# Single changes to a minibinder against an MbtH family protein

The target was an MbtH family NRPS accessory protein from Actinomadura.

Target sequence: MEFPEWRRTGDPRFPAAANIDGCWLVLRINGFPDHPLWTPFMDGVARPDLAETFPGEGRPLSAPPLDADLAEQVLANVRPFAVYGSENGEPCDDPVCCPVI

Starting minibinder sequence: GPEVEVKKVPAAKYEAPGEYAYVADVRSEEGNVEIDVEVEAEAEVLLLQAFRLGPGTFRILVLTDRDAPVTLTVRFRRPQ

The predicted pose of the binder on its target:
């Protein structure tokens, strides 16, 4: 299995993404350690089963930036899921789910 | 707003995939405050986030590029 070539998106909620065979893997950062650090999304579909595998391969936050216009396109289908749990229809309302910095 | 308190605390290391994660919970006696965070680390700071857990109570998350100690200087300020 190839390591993801991570790219920084410039978005604080979804700071990293990688193109894998034409599909975009996007990482949302969560309220750690109450929640897992990452939730991956593959083409807008949540893949919590990948949370330990893909972020551990490569250094997603050390990655070079995406072009800003491409980043906007890549993030479009994950923006509805900025709040932890929204991908399951159960958006978290705890304060730890909403960063202040 | 005026600074009302400064705390210097070590951040605790957590196991996390992909990056090195450090967390500290900090509290001011004043409940209506904002914070500024300064990170002291030999490692490069890749991401800094803070979460308000309650009045005057915050959790700070730092992700870094290598396994090295992280110390935080947290300044509590009254809002404008």
């Amino acid at each position: 299995m190839e390591f993801p070539e991570w790219r920084r998106t410039g978005d604080p909620r979804f700071p990293a993404a990688a193109n894998i065979d034409g599909c975009w893997l996007v990482l949302r950062i969560n309220g750690f350690p109450d929640h897992p650090l990452w939730t991956p999304f593959m083409d807008g579909v949540a893949r919590p089963d990948l949370a330990e595998t893909f972020p551990g391969e490569g250094r997603p936050l050390s990655a070079p930036p995406l072009d800003a216009d491409l980043a906007e396109q890549v993030l479009a289908n994950v923006r509805p899921f900025a709040v932890y749990g929204s991908e399951n229809g159960e958006p978290c309302d705890d304060p730890v789910c909403c960063p202040v910095i | 707003g005026p600074e009302v308190e400064v705390k210097k605390v070590p951040a605790a290391k957590y196991e996390a995939p992909g990056e090195y994660a450090y967390v500290a919970d900090v509290r001011s006696e004043e409940g209506n405050v904002e914070i500024d965070v300064e990170v002291e680390a030999e490692a490069e700071v890749l991401l800094l986030q803070a979460f308000r857990l309650g009045p005057g109570t915050f959790r700070i998350l730092v992700l870094t590029d290598r396994d090295a100690p992280v110390t935080l200087t947290v300044r509590f300020r009254r809002p404008q």

All structures and binding outcomes here are predictions from computer models, not measurements.

Round 1. The first change was R52E, which reversed the charge of a binder strand residue that only grazed the target's P95 and V100. The variant came out level with the starting design in the prediction, and the starting design remained the running best. Glutamate brushed the same residues just as lightly. Neither is charged, which probably explains why the sign of the charge mattered so little.

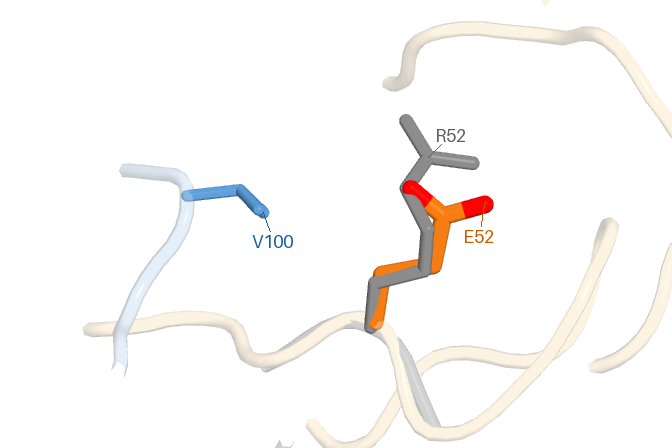
R52E is shown beside the target's V100, with the old side chain gray, the new one orange and target residues blue, as in every close-up. These views use one predicted model apiece and draw its polar contacts as dashes; only those that persist from model to model count as bonds in the text.

Round 2. D65G removed the side chain from a binder loop residue whose backbone hydrogen-bonded to the target's R59. In silico the variant tied with the running best, and it was not kept. Glycine had no lasting contact with the target, so that hydrogen bond apparently contributed little.

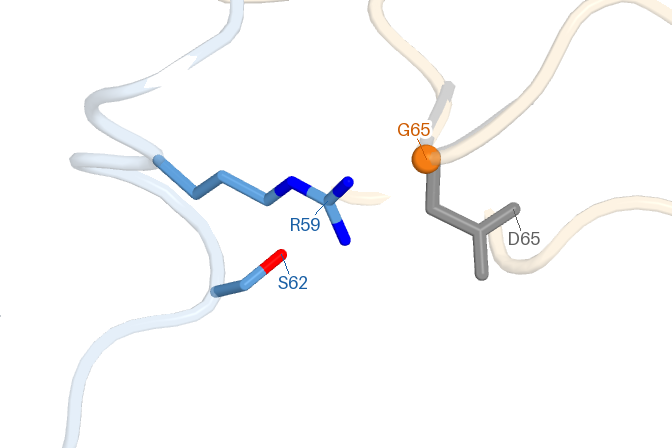
D65G is shown with the target's R59 and S62.

Round 3. The binder's L63, on a strand, rested against the target's L37, W38 and L61, and L63S replaced it with serine. This design fell far behind in the prediction and was dropped. The model could not place it reliably on the target, so its contacts are unknown. A small, polar serine would probably leave uncovered the hydrophobic patch that leucine had filled.

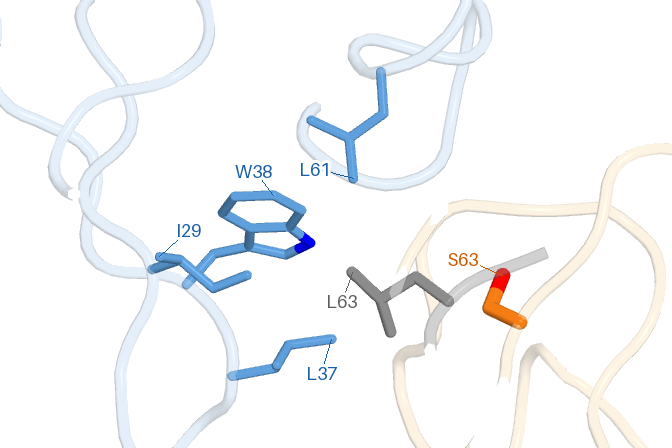
L63S is shown with the target's I29, L37, W38 and L61.

Round 4. E15D shortened an acidic side chain in a binder loop that made only glancing contact with the target's F32. Predicted binding was about the same, and the running best stood. Aspartate kept both the charge and the faint contact, as might be expected of a conservative change at the margin of an interface.

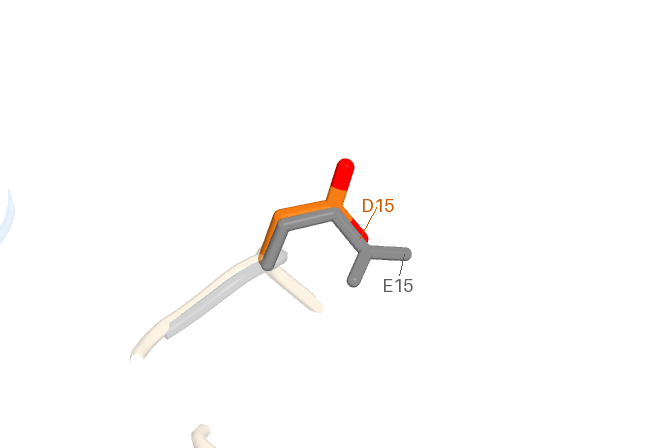
E15D is shown alone, with no target residue near enough to draw.

Round 5. E19Q neutralized a binder loop glutamate that formed a salt bridge with the target's R59, hydrogen-bonded to the backbone of the target's L61 and leaned against that leucine. The variant held even in silico and was set aside. Glutamine gave up those interactions and lay against the target's L37 instead. Either the new contact compensated, or the polar ones were worth little, as is common where water competes for them.

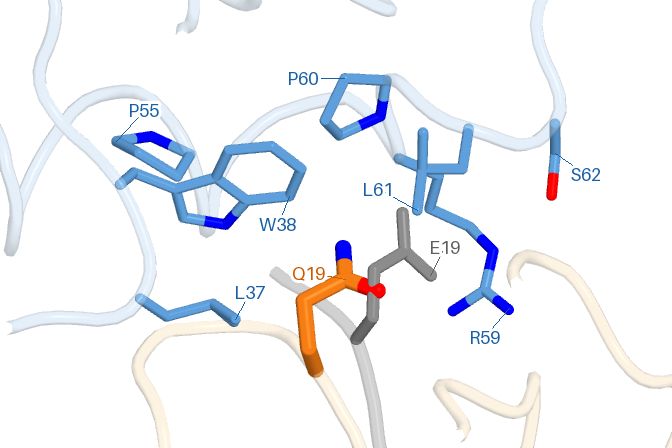
E19Q is shown with target residues including L37, R59 and L61.

Round 6. L46K put a lysine on a binder strand where leucine had touched the target's L61. The prediction placed it neither ahead nor behind, leaving the running best unchanged. Lysine only skimmed the target's G58, R59, L61 and S62, while the binder's E19 gained contact with the target's L37. Position 46 seemed to lie at the rim, where a charged tip can stay in water.

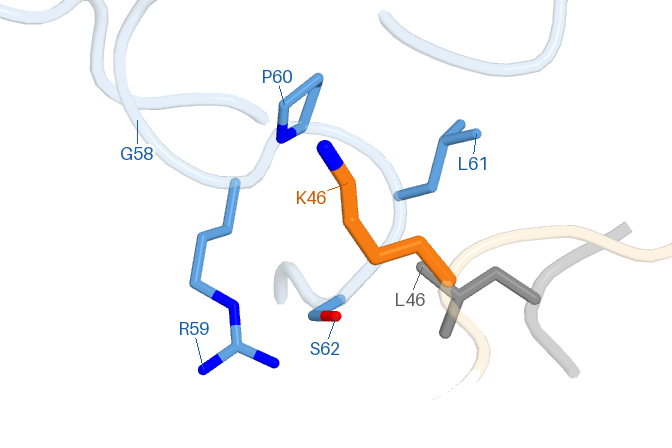
L46K is shown with the target's G58, R59, P60, L61 and S62.

Round 7. Q49M exchanged a polar strand residue of the binder, in contact with the target's P99, for methionine. It came out ahead in the prediction and became the running best. Methionine retained P99 and also reached the target's I29, although the binder's F51 lost touch with the target's C98. A flexible, nonpolar side chain probably suited the space between a proline and an isoleucine better than an amide did.

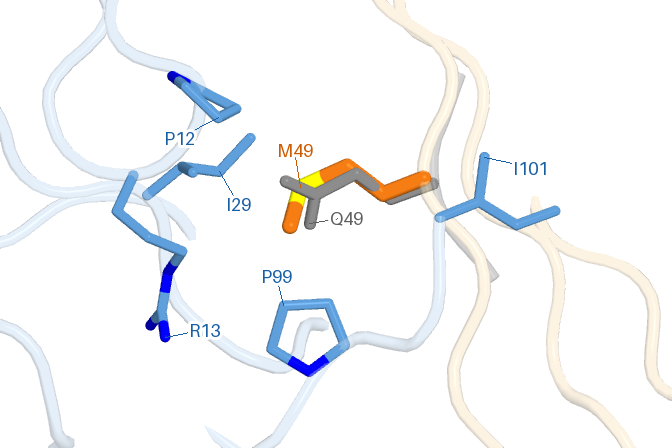
Q49M is shown with target residues including I29 and P99.

Round 8. With M49 in place, L47R altered a leucine on the same binder strand that sat against the target's P15, I29 and L61. The variant outperformed the running best in silico and replaced it. Arginine kept I29, gave up P15 and L61, and extended to the target's P12, lying against it and hydrogen-bonding to its backbone. Elsewhere, the binder's V23 lost the target's F32, and the binder's L63 lost the target's W38. The likely advantage was that arginine could offer a nonpolar stem to I29 and a hydrogen-bond donor farther out.

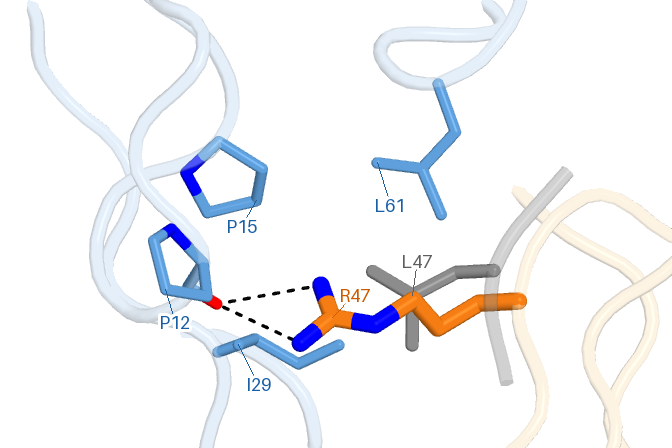
L47R is shown with the target's P12, P15, I29 and L61.

Round 9. F51K replaced a binder strand phenylalanine whose ring met the target's G31, V96 and P99. The predicted result was a draw, so F51 stayed. Lysine formed a salt bridge with the target's D34 and touched its C97 and P99. However, the binder's A50 lost its backbone hydrogen bonds to the target's V100 and I101, and the binder's M49 parted from P99. The gains and losses may have roughly cancelled.

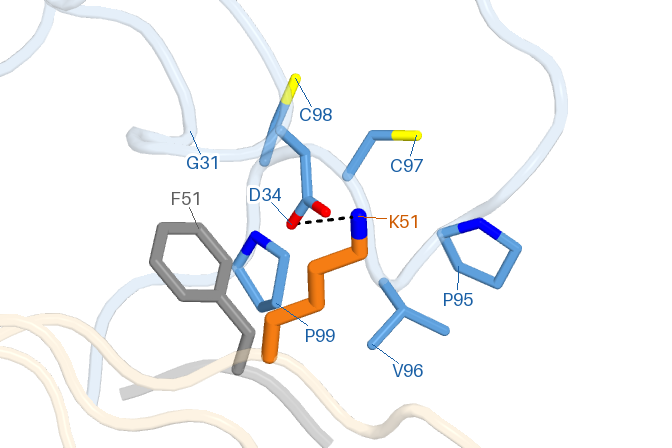
F51K is shown with target residues including G31, D34, V96, C97 and P99.

Round 10. L48V shortened a binder strand residue that had only fleeting contact with the target's I101. This variant came out ahead in the prediction, giving a running best with Q49M+L47R+L48V. Valine touched I101 just as faintly, so the contacts did not explain the gain. Valine generally favors strands and might have steadied the segment carrying the binder's R47 and M49, but that is conjecture.

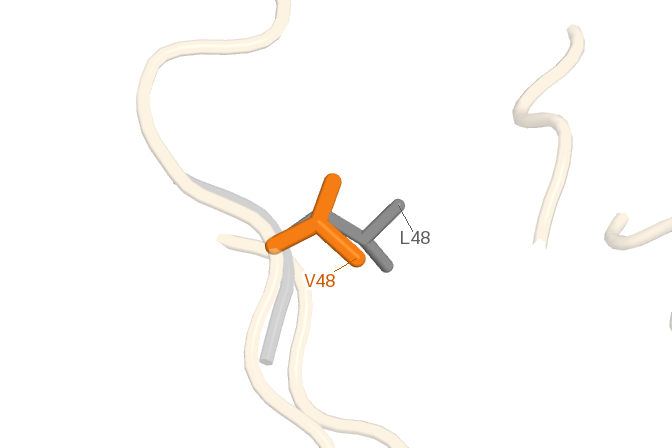
L48V is shown alone, since no target residue lies close enough to draw.

Round 11. I35V trimmed a methyl group from a binder strand residue that lay against the target's I101. In silico performance was essentially unchanged, and isoleucine was retained. Valine hardly reached I101, suggesting that this contact was dispensable, perhaps because the binder's A50 also covered that residue.

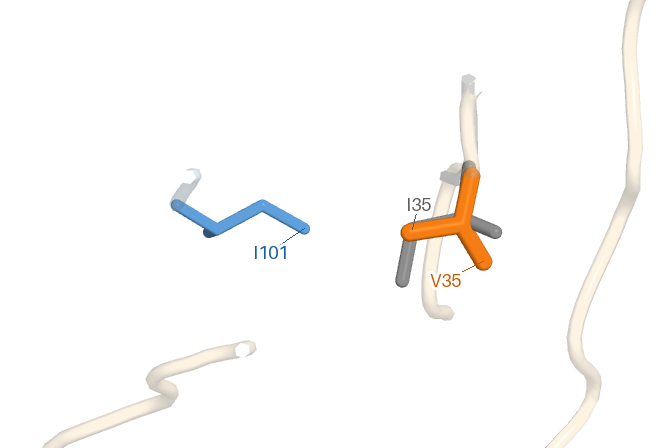
I35V is shown with the target's I101.

Round 12. A16N introduced a larger, polar side chain into a binder loop, where alanine had been tucked against the target's F32. It underperformed by a wide margin in silico and was discarded. Asparagine contacted the target's L37 instead, and the neighboring binder residue P17 lost its backbone hydrogen bond to the target's W38 and its contacts with the target's E52 and P55. The asparagine probably did not fit beside F32 and shifted the loop.

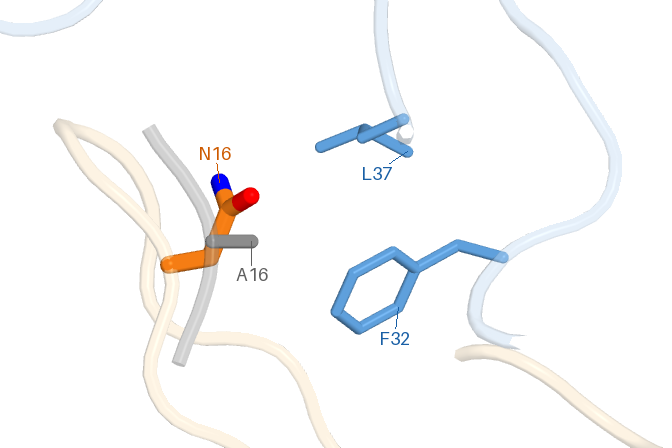
A16N is shown with the target's F32 and L37.

Round 13. A21G removed the methyl group of another binder alanine touching the target's F32, this time on a strand. The prediction put the variant far behind the running best, which was kept. Glycine made no persistent target contact. The binder's P17 traded the target's P55 for L37, and the binder's F51 regained the target's C98. Losing the methyl likely left a gap beside the F32 ring, and glycine may also have loosened the strand.

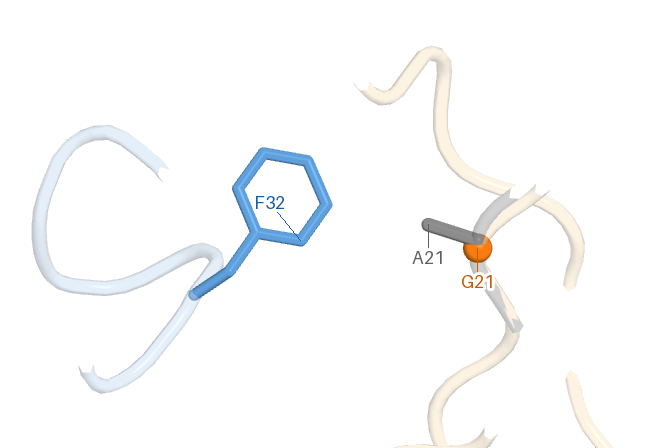
A21G is shown with the target's F32.

Round 14. R47L restored the original leucine at binder position 47, where arginine touched the target's P12 and I29 and hydrogen-bonded to the P12 backbone. The reversion came out far behind in the prediction, and R47 stayed. Leucine returned to the target's P15, I29 and L61, and the binder's L63 recovered the target's W38. These hydrophobic contacts apparently could not replace the link to P12, in agreement with round 8.

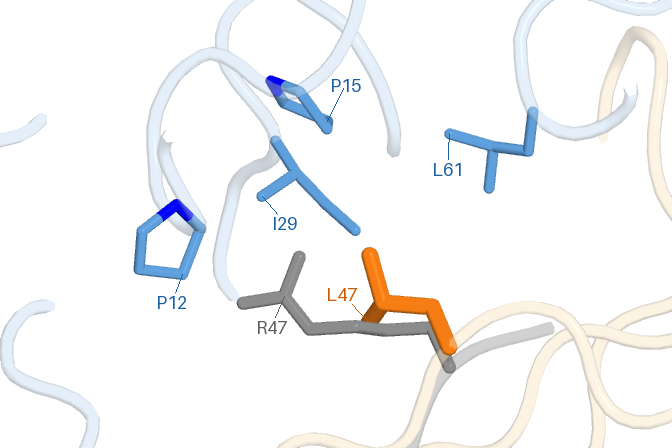
R47L is shown with the target's P12, P15, I29 and L61.

Round 15. The binder's R59, on a strand, formed a salt bridge with the target's D34, and R59Y changed it to tyrosine. The variant heavily underperformed in silico and was not carried forward. Its position on the target was too uncertain for contacts to be read. Loss of the charge pair is a plausible cause, though the rigid ring might also have fitted poorly.

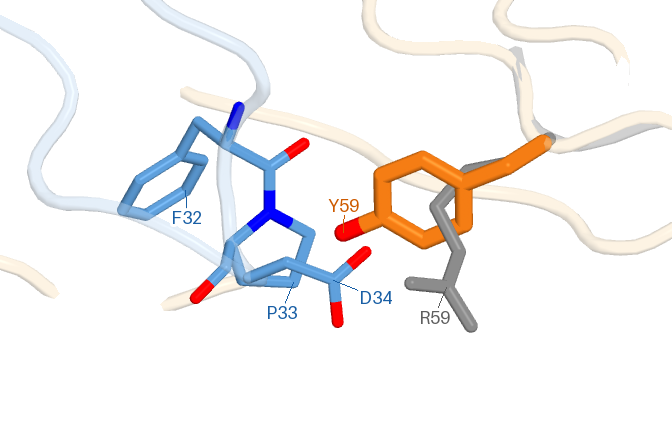
R59Y, overlaid on the earlier design's pose, is shown with the target's F32, P33 and D34.

Round 16. R47I tried a branched hydrophobic residue in place of the binder arginine that reached the target's P12 and I29. It came out behind in the prediction, so arginine again remained. Like leucine, isoleucine contacted the target's P15, I29 and L61, and the binder's R59 picked up the target's P33. Neither aliphatic side chain reached P12 or could donate a hydrogen bond, which probably explains why both trailed arginine.

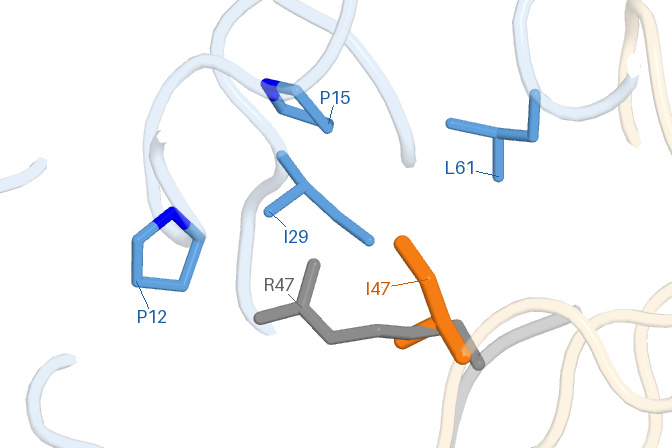
R47I is shown with the target's P12, P15, I29 and L61.

Round 17. F58K placed a charged side chain on a binder strand where phenylalanine had lain against the target's V100. In silico this design fell far behind, and it was rejected. No dependable bound arrangement emerged for it. Lysine would be a poor partner for valine, and removing the ring may also have disturbed the binder's own fold.

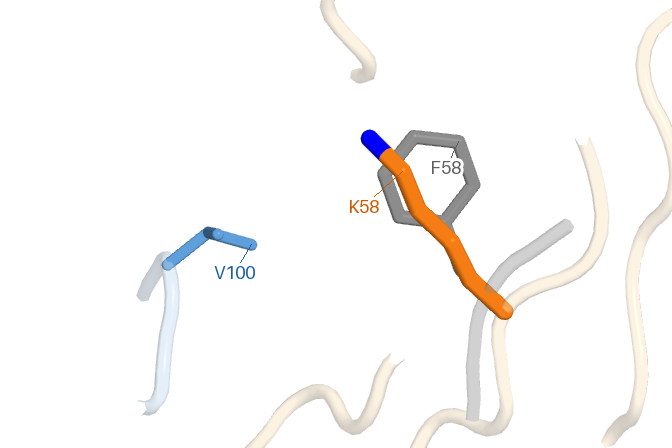
F58K, overlaid on the earlier design's pose, is shown with the target's V100.

Round 18. Y14I replaced a binder strand tyrosine that rested against the target's F32 and P33. The variant underperformed the running best in silico and was not adopted. Isoleucine touched the same residues, but the binder's V23 lost P33, the binder's P17 moved from the target's P55 to L37, and the binder's V37 gained the target's I101. A flat aromatic ring probably matched the phenylalanine and proline better, holding the surrounding contacts in place.

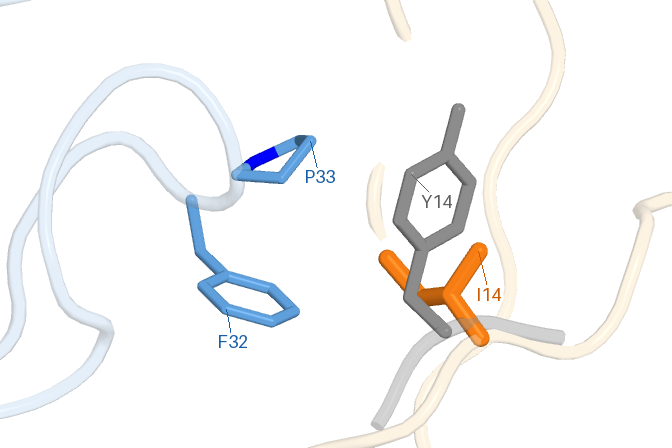
Y14I is shown with the target's F32 and P33.

The best design overall was the one reached in round 10, carrying Q49M+L47R+L48V. It came out far ahead of the starting design in the prediction, and its interface was modelled with confidence.

Final minibinder sequence: GPEVEVKKVPAAKYEAPGEYAYVADVRSEEGNVEIDVEVEAEAEVLRVMAFRLGPGTFRILVLTDRDAPVTLTVRFRRPQ

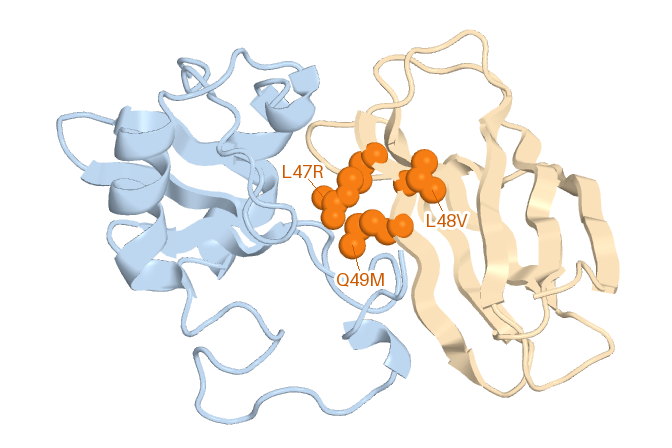
The final complex is shown with the target pale blue, the binder pale orange and the side chains that differ from the start as orange spheres.

For this target, the predictions favor a close nonpolar fit around its F32 and P33, with an aromatic residue at binder position 14 and alanines at 16 and 21. They favor leucine at binder position 63 against the target's L37 and L61, and phenylalanine at 58 against its V100. Along the binder strand whose A50 pairs with the target's backbone, they favor methionine at 49 to span the target's I29 and P99, and valine at 48 for reasons that remain unclear. The preferred charged residues are arginine at binder position 47, reaching the target's P12 backbone, and arginine at 59, facing its D34.

Binder positions 15, 19, 35, 46, 51, 52 and 65 each tolerated the one alternative tried, without predicted gain. The predictions argue against serine at 63, lysine at 58, tyrosine at 59, leucine or isoleucine at 47, isoleucine at 14, and either crowding or hollowing out the fit around the target's F32, as asparagine at 16 and glycine at 21 appeared to do.